# An antibody Fv against a Pirellulales protein

The starting design was an antibody Fv modelled on the surface of a carboxypeptidase regulatory-like domain-containing protein from Pirellulales.

Target sequence: MKRNAFLLGLALLLTTGCFGSSGPQLGKVHGTVTLDGQPLAGATVAFDPVAGGRTSEATTDAEGHFQLQFAAGAEGALLGEHSIRIHTFQARVLTDNGKVQDPGVPEKVPAKYNDETELKRTIERGENNFDFDLDSTQ

Starting design: VH: QVQLQQWGAGLLKPSETLSLTCAVYGGYFFGNNWSWIRQPPGKGLEWIGEIDHRGGVDYNPSLKSRVTMSVDTSKNQFSLKVSSVTAADTAVYFCARVIGALQNIAVWGKGTTVTVSS VL: QSVLTQPPSASGTPGQRVSISCSGSSSNTGVVDVWWYQQLPGTAPKLLIFNGKKRPSGVPDRFSGSKSGTSASLAISGLRSEDEADYYCAAFDLSNAEDVFGTGTKVTVL

Predicted structure:
């Protein structure tokens, strides 16, 4: 929950039933990502709420499926409209001795789906299923 | 390959404003929350706050009256200001990507030692 | 302000197992996965455990994480002299929308 929505988010947190420590209202989100018709594995999917607040993220599996996490172990995303960014870049990892431990992954997804994203989806209470069929060309 | 480089003045007098900046390299600026954390000498880590790419902030309540964070997306940078510093603000200040949900590896700047003279 | 409670110190001889507890609440460690950081003197913290029990590439499997209720634990098996460091747990607090760190544990290898 971001400070831009702090007062509203805090009030919502305090009104969820009989819970003394309940968190924000979340919708569960899952779906698939393809690039040029093929499942896009290992991609990061980020749902960034337009009204402010915490981004929810997921990594796609070998079949391109994802399930958003609001925090580690807390599934879902804030309700409302989100801008979605999808990217594959993973940084190289070196050992303490400077040897390559993980060569990383280059970015395969065009900027119109990440840095310059036009992707938007609205999260509602309950289950949300979104599929992203991306095209590597402009 | 994500790296954080941080800078700012390390020696301040009481009542001055601490100003630190962190630059993000590696293309992960959007879609992340960026944090400042400090560590007084011999003490533990204290979360100061986080900021997203839209400028939305969430601050440690004990510091929020003196803290301002900002973002410059054109430079992939985010910044911290702490006003009205005292000796209690002497610490090493780190910028970091604090991962809350996913497998992404946390990344920390190397730290900036800030000393507030008496 | 929320804080996660850790013992201030722990010690063992080489080869032994050392465990570090991390106590939180139903708004943080009770509902989210815990992260663990190792901090060597004069350096930035280094991630040891994310998402409760997963290890980043390059972290040996003698480091393991677990959780029961609102309490998490880091175990260091086969203790080595290079494990002498400060260790911090961390978690997101859903109610306060903030990251919280543990009070820190200094591990000494005897």
């Amino acid at each position: 929950m971001k400070r831009n929505a702090f007062l509203l988010g805090l009030a919502l947190l305090l009104t969820t039933g009989c819970f003394g420590s309940s968190g924000p209202q979340l919708g569960k989100v899952h779906g698939t990502v393809t690039l040029d018709g093929q499942p896009l594995a290992g991609a990061t999917v980020a749902f960034d709420p337009v009204a402010g607040g915490r981004t929810s993220e997921a990594t796609t599996d070998a079949e391109g499926h994802f399930q958003l996490q609001f925090a580690a172990g807390a599934e879902g995303a804030l309700l409302g409209e989100h801008s979605i960014r999808i990217h594959t870049f993973q940084a190289r990892v070196l050992t303490d001795n400077g040897k390559v431990q993980d060569p990383g992954v280059p970015e395969k997804v065009p900027a119109k789906y990440n840095d310059e994203t036009e992707l938007k989806r609205t999260i509602e209470r309950g289950e949300n299923n979104f599929d992203f069929d991306l095209d590597s060309t402009q | 390959q994500v790296q954080l480089q941080q800078w700012g003045a390390g020696l301040l007098k009481p009542s001055e404003t601490l100003s630190l900046t962190c630059a993000v390299y590696g293309g992960y600026f959007f879609g992340n929350n960026w944090s400042w954390i400090r560590q007084p000498p011999g003490k533990g880590l204290e979360w100061i706050g986080e900021i997203d790419h839209r400028g939305g902030v969430d601050y440690n309540p004990s510091l929020k009256s003196r803290v301002t964070m900002s973002v410059d997306t054109s430079k992939n940078q985010f910044s911290l200001k702490v006003s009205s510093v005292t000796a209690a603000d002497t610490a090493v200040y780190f910028c970091a990507r604090v991962i809350g949900a996913l497998q992404n590896i946390a990344v920390w700047g190397k730290g900036t030692t800030v000393t507030v003279s008496s | 302000q929320s804080v996660l409670t850790q013992p201030p110190s722990a010690s063992g001889t080489p080869g032994q197992r050392v465990s570090i507890s991390c106590s939180g609440s139903s708004s943080n460690t009770g509902v989210v996965d815990v992260w663990w950081y190792q901090q060597l003197p004069g350096t930035a913290p280094k991630l040891l455990i994310f998402n409760g029990k997963k290890r980043p590439s390059g972290v040996p499997d003698r480091f393991s994480g677990s959780k029961s209720g609102t309490s998490a634990s880091l175990a260091i098996s086969g203790l080595r002299s290079e494990d002498e460091a400060d260790y911090y747990c961390a978690a997101f607090d859903l109610s306060n929308a903030e990251d919280v760190f543990g009070t820190g544990t200094k591990v000494t290898v005897l």

Residues are numbered sequentially along each chain, not by an antibody scheme. Heavy Y28 rested on target H87 and F89, and heavy F30 on target R85 and D115. Heavy H53 and R54 made polar contacts with target D48, while heavy E50 and V57 met the target's N-terminus. Heavy CDR3 lay against target E57, A58, Q69 and A71, and light D33, F92 and L94 covered the target loop from F70 to A74.

All structures were computed, and every effect on binding was judged from a prediction model's scoring of the interface, not measured. Each candidate was made from the best design so far, the incumbent, and compared with it.

## 1. Heavy E50K + V57W

Heavy E50K + V57W ranked level with the start, which remained the incumbent. Reversing the charge at position 50 in CDR2 removed a salt bridge to target K2 and put a lysine near the equally positive target R54. The tryptophan traded a backbone hydrogen bond with target R3 for packing on G53 and R54, and light D99 paired with that arginine. Gains and losses may have cancelled.

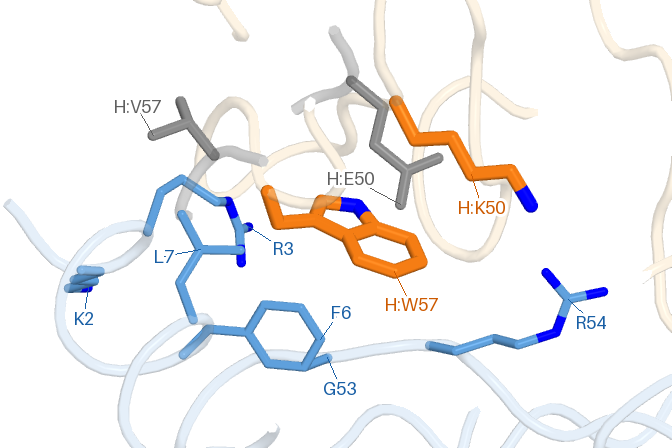
Heavy E50K + V57W, with old side chains gray, new ones orange and target residues, including K2, R3, G53 and R54, blue. Throughout, dashed lines are the polar contacts of just the one model drawn; the discussion ignores those that don't recur across predictions.

## 2. Heavy G55T + light D33I

Heavy G55T + light D33I scored far below the incumbent and was dropped. The glycine had made no lasting contact, while the aspartate had held target A72 through packing and a backbone hydrogen bond. The candidate could not be placed reliably, so its contacts offered no explanation. Either branched side chain might have strained its loop.

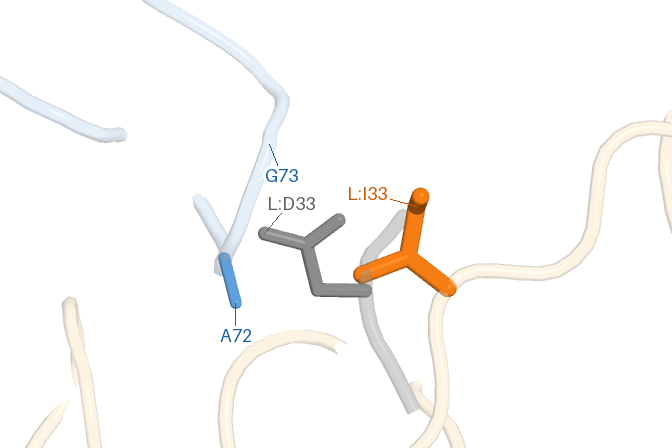
Light D33I beside target A72 and G73, with the candidate laid onto the earlier pose.

## 3. Heavy F30S + light V32I

The predicted effect of heavy F30S + light V32I, both in CDR1 loops, was negative, and neither was kept. Phenylalanine had covered target R85 and D115, whereas serine only grazed R85. Light position 32 stayed at the fringe of target A71, A72 and A74. Losing the ring, a good flat partner for arginine, was the likelier cause.

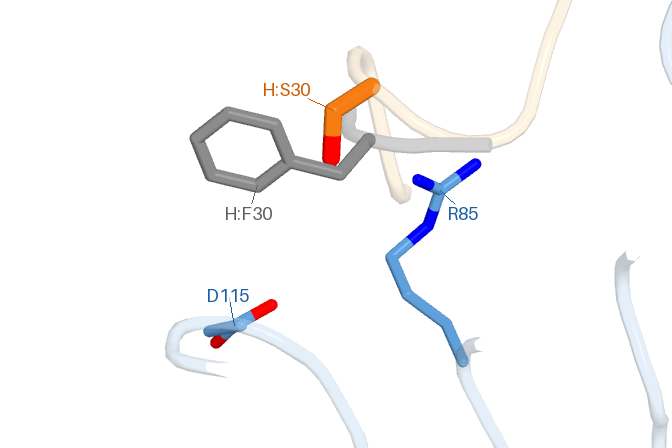
Heavy F30S with target R85 and D115.

## 4. Heavy Y28R + E50K

Heavy Y28R + E50K scored on a par with the incumbent, which stayed. Position 28 exchanged aromatic packing on target H87 and F89 for a salt bridge to D115, and the new lysine again approached target R54. The pose moved, bringing hydrogen bonds from heavy N32 to target T55 and from light S57 to target Q101, which perhaps offset the losses.

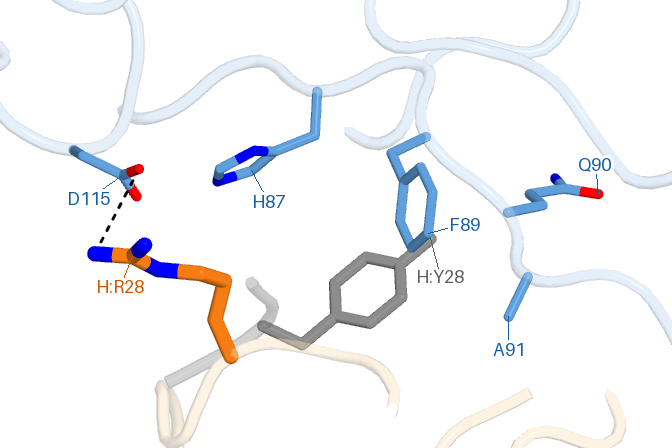
Heavy Y28R with target H87, F89 and D115.

## 5. Light A97L

Light A97L ranked better and became the incumbent. The alanine in CDR3 had no consistent partner, but leucine reached target P24 and F70, and light S95 gained a hydrogen bond to target S22. The credit belonged to this lone replacement, probably because its longer nonpolar side chain covered the proline and phenyl rings.

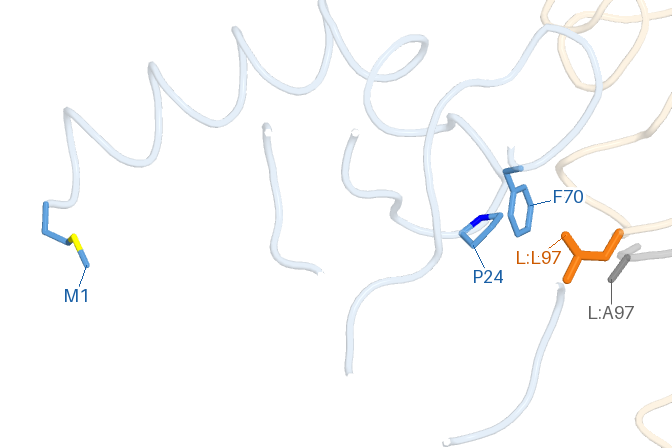
Light A97L with target P24 and F70.

## 6. Heavy Q103V

The predicted effect of heavy Q103V was neutral, and it was not adopted. Neither glutamine nor valine at this CDR3 position touched the target consistently, which fitted the result.

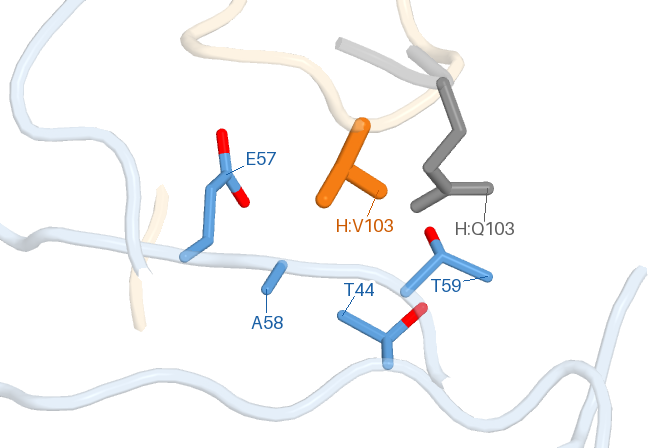
Heavy Q103V with target T44, E57, A58 and T59.

## 7. Heavy I99P + light S27R

Heavy I99P + light S27R was inferior by the score and was set aside. Only faint contacts vanished at the replaced positions, with target R54 and S22 respectively. However, the Fv shifted and light D33 lost its hold on target A72, whose backbone bonded to heavy G100 instead. Proline may have reshaped heavy CDR3, although the arginine could not be excluded as a cause.

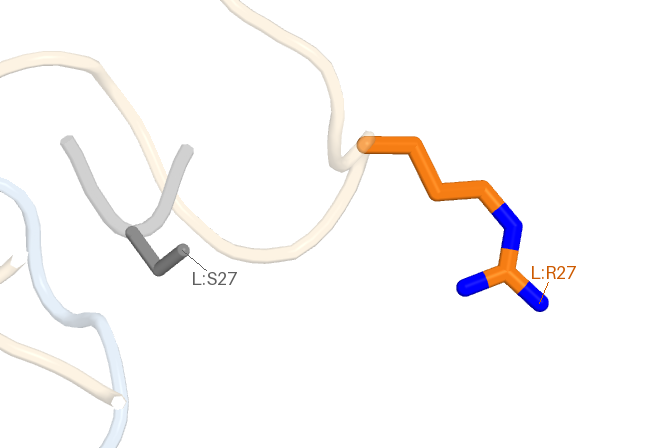
Light S27R, with the old binder laid onto the new pose and no target residue near enough to draw.

## 8. Heavy Y28T + G31M

Heavy Y28T + G31M ranked about even, leaving the incumbent in place. Tyrosine had lain on target H87 and F89 and hydrogen-bonded to E107; threonine merely brushed H87. Methionine spread over target T44, A46, R85 and H87, where glycine had offered little, and light W35 left target A72. New packing in one part of heavy CDR1 plausibly made up for the losses.

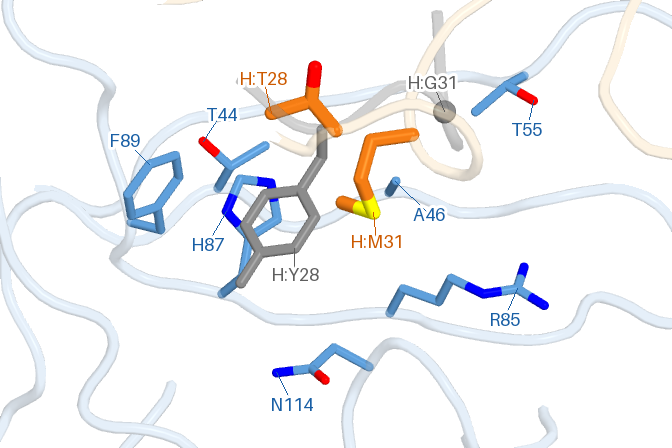
Heavy Y28T + G31M with target T44, A46, R85, H87 and F89.

## 9. Heavy G26Y + R54Y

Heavy G26Y + R54Y ranked worse and was discarded. Position 26 remained peripheral. Position 54 gave up a salt bridge to target D48 and a hydrogen bond to the P49 backbone, turning to target R85. As the pose changed, heavy H53 also lost its bond to target D48, and heavy R97 its salt bridge to target E57. Leaving these carboxylates without those partners was probably costly.

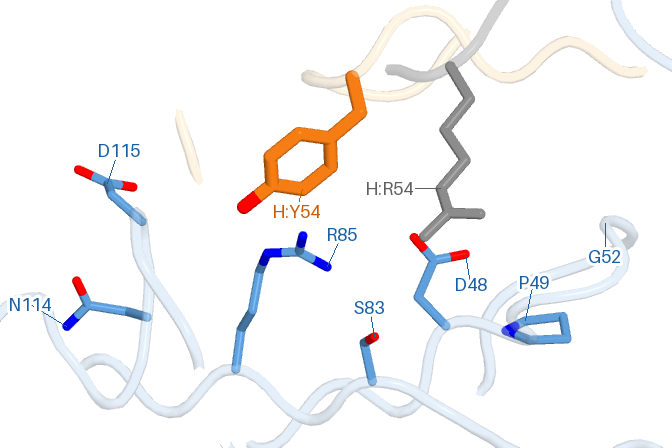
Heavy R54Y with target D48, P49 and R85.

## 10. Heavy D52Q + G56F

Heavy D52Q + G56F was superior by the score, and both were carried forward. Phenylalanine settled on target G52, giving position 56 a partner it had lacked; a glycine leaves its backbone open to such a ring. Glutamine, like aspartate, made only glancing contacts, but removed a negative charge near target D48. Heavy N33 gained a hydrogen bond to target T55, although the links from heavy R97 to target E57 and light S95 to target S22 disappeared. Either replacement could have supplied the benefit.

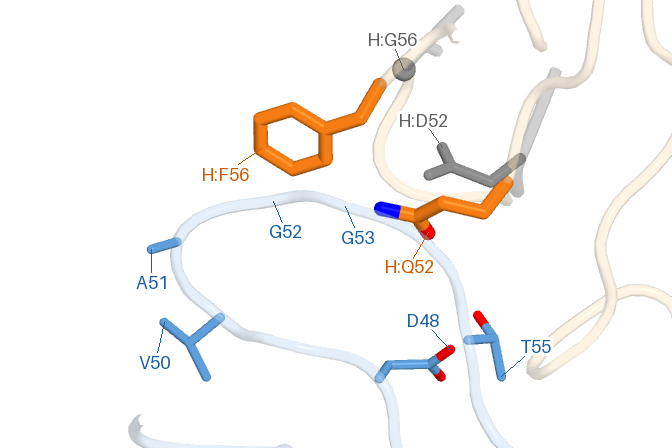
Heavy D52Q + G56F with target D48, G52, G53 and T55.

## 11. Heavy N33H + light V32F

Heavy N33H + light V32F ranked far worse and was rejected. Asparagine had rested on target T55 and bonded to its backbone, while valine had skimmed target A72 and A74. The bulkier rings may not have fitted, but no dependable pose emerged to show this.

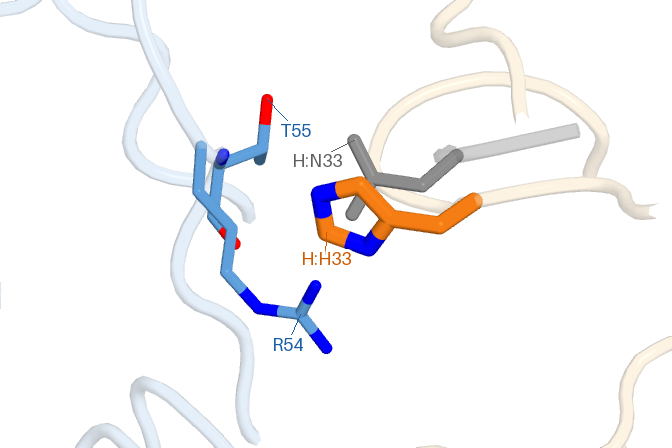
Heavy N33H with target R54 and T55.

## 12. Heavy G31N + L102P

With heavy G31N + L102P the ranking hardly moved, and the incumbent stood. Asparagine turned a marginal position into one that touched target A46 and hydrogen-bonded to H87. Proline forfeited the leucine's packing on target E57, so the effects may have balanced.

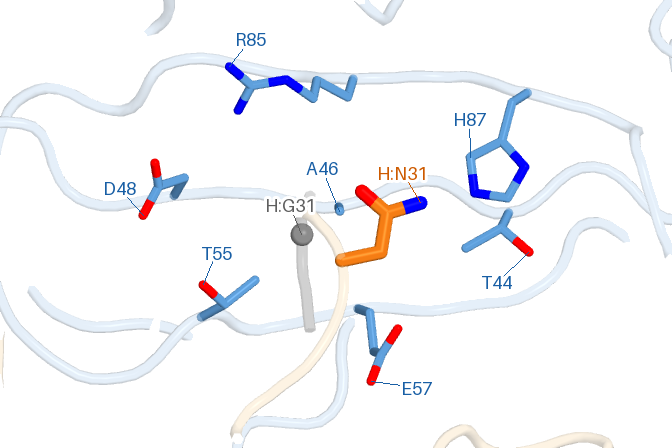
Heavy G31N with target A46, E57 and H87.

## 13. Heavy G31D + light L94T

Heavy G31D + light L94T scored below the incumbent and was not kept. Aspartate added a salt bridge to target R85 and a hydrogen bond to H87. Threonine, however, abandoned the leucine's seat on target F70 and A74, only grazing G23 and P24, and heavy N33 lost its bond to target T55. The new charge pair apparently did not repay these losses.

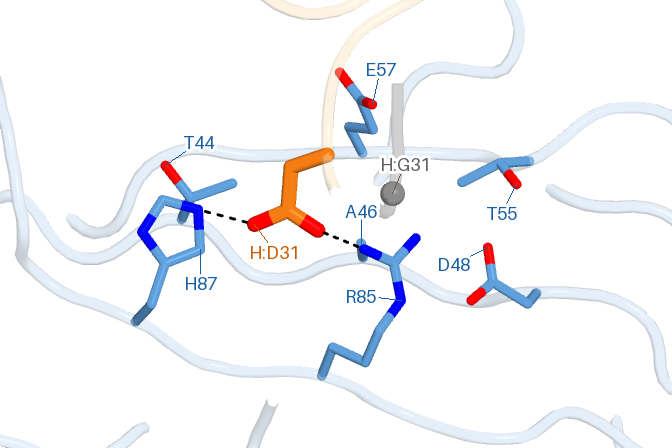
Heavy G31D with target T55, R85 and H87.

## 14. Heavy D58L + G100F

The predicted effect of heavy D58L + G100F was positive, making this candidate the incumbent. Position 58 had no stable contact before or after, and the new CDR3 ring only skirted target R54, E57, A71 and A72. Hydrogen bonds appeared from heavy Q52 and light S95 to the backbones of target G53 and S21, respectively. Direct contacts explained little; either replacement may have acted by settling nearby loops.

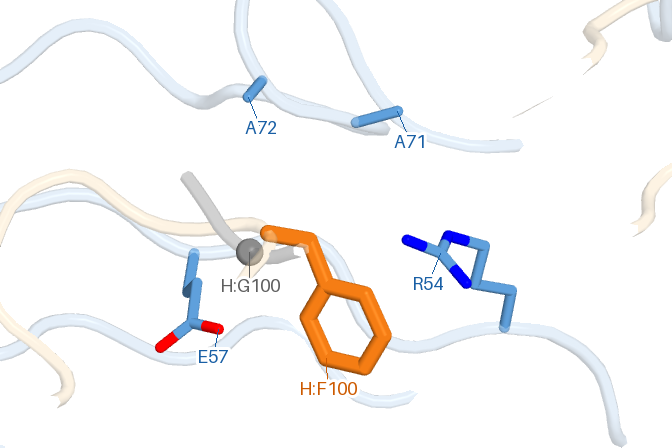
Heavy G100F with target R54, E57, A71 and A72.

## 15. Light D33I + L97D

Light D33I + L97D ranked worse and was left behind. In an altered pose, isoleucine lay against target A72 and G73 without the former backbone hydrogen bond. Aspartate at 97 lost target F70 and scarcely reached P24, as might be expected of a charge facing nonpolar rings. Both replacements could have contributed.

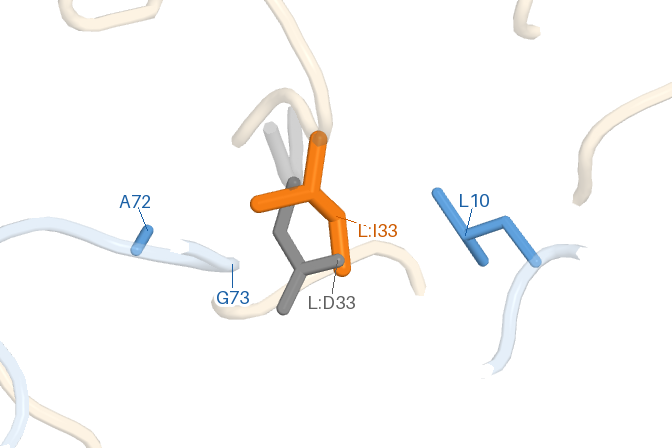
Light D33I near target A72 and G73, with the old binder laid onto the new pose.

## 16. Heavy G26Y + light L97V

Heavy G26Y + light L97V scored much like the incumbent and did not displace it. Tyrosine, like glycine, only brushed target F89 and A91, which suggested that heavy R54Y had been the liability in candidate 9. Valine kept target P24 but fell short of F70, while heavy L102 gained target A58. A smaller nonpolar residue thus seemed tolerable at light 97.

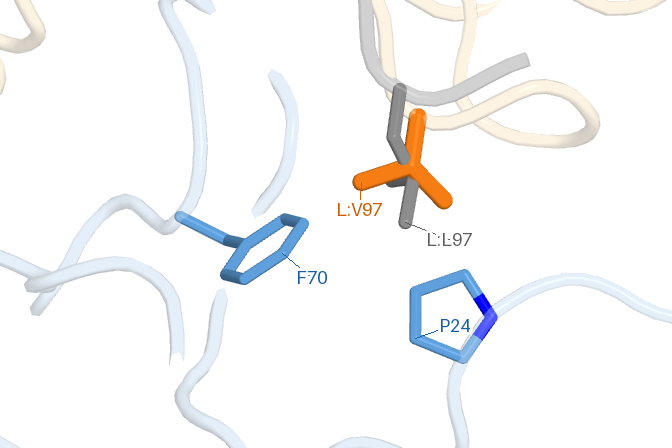
Light L97V with target P24 and F70.

## The final design

Candidate 14 was the best overall, carrying light A97L and heavy D52Q + G56F + D58L + G100F. It ranked far better than the start, and its interface was predicted with moderate confidence.

Final design: VH: QVQLQQWGAGLLKPSETLSLTCAVYGGYFFGNNWSWIRQPPGKGLEWIGEIQHRGFVLYNPSLKSRVTMSVDTSKNQFSLKVSSVTAADTAVYFCARVIFALQNIAVWGKGTTVTVSS VL: QSVLTQPPSASGTPGQRVSISCSGSSSNTGVVDVWWYQQLPGTAPKLLIFNGKKRPSGVPDRFSGSKSGTSASLAISGLRSEDEADYYCAAFDLSNLEDVFGTGTKVTVL

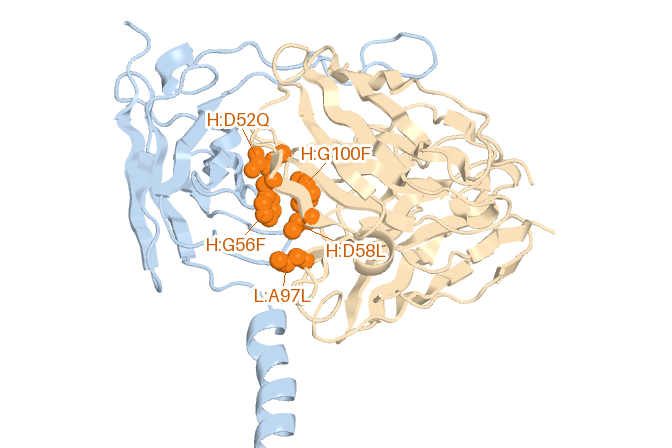
The whole final complex, with the target pale blue, the binder pale orange and side chains that differ from the start as orange spheres.

## What this target wants from a binder

The predictions favored nonpolar cover around target F70: an aromatic residue at light 92 and aliphatic ones at light 94 and 97. They also favored polar and positive partners for target D48, supplied by heavy H53 and R54, and a ring at heavy 30 against target R85. Hydrogen bonds to the backbone, from light D33 to target A72 and heavy N33 to target T55, appeared worth preserving. Glutamine at heavy 52 with phenylalanine at 56, and leucine at heavy 58 with phenylalanine at 100, were supported only as pairs.

Heavy 28, 31, 50 and 103 tolerated some variation. The changes to avoid, all inferred from paired replacements, were polar or charged residues at light 94 and 97, isoleucine at light 33, added bulk at heavy 33 and light 32, threonine at heavy 55, proline at heavy 99, and removal of the heavy F30 ring or the heavy R54 charge.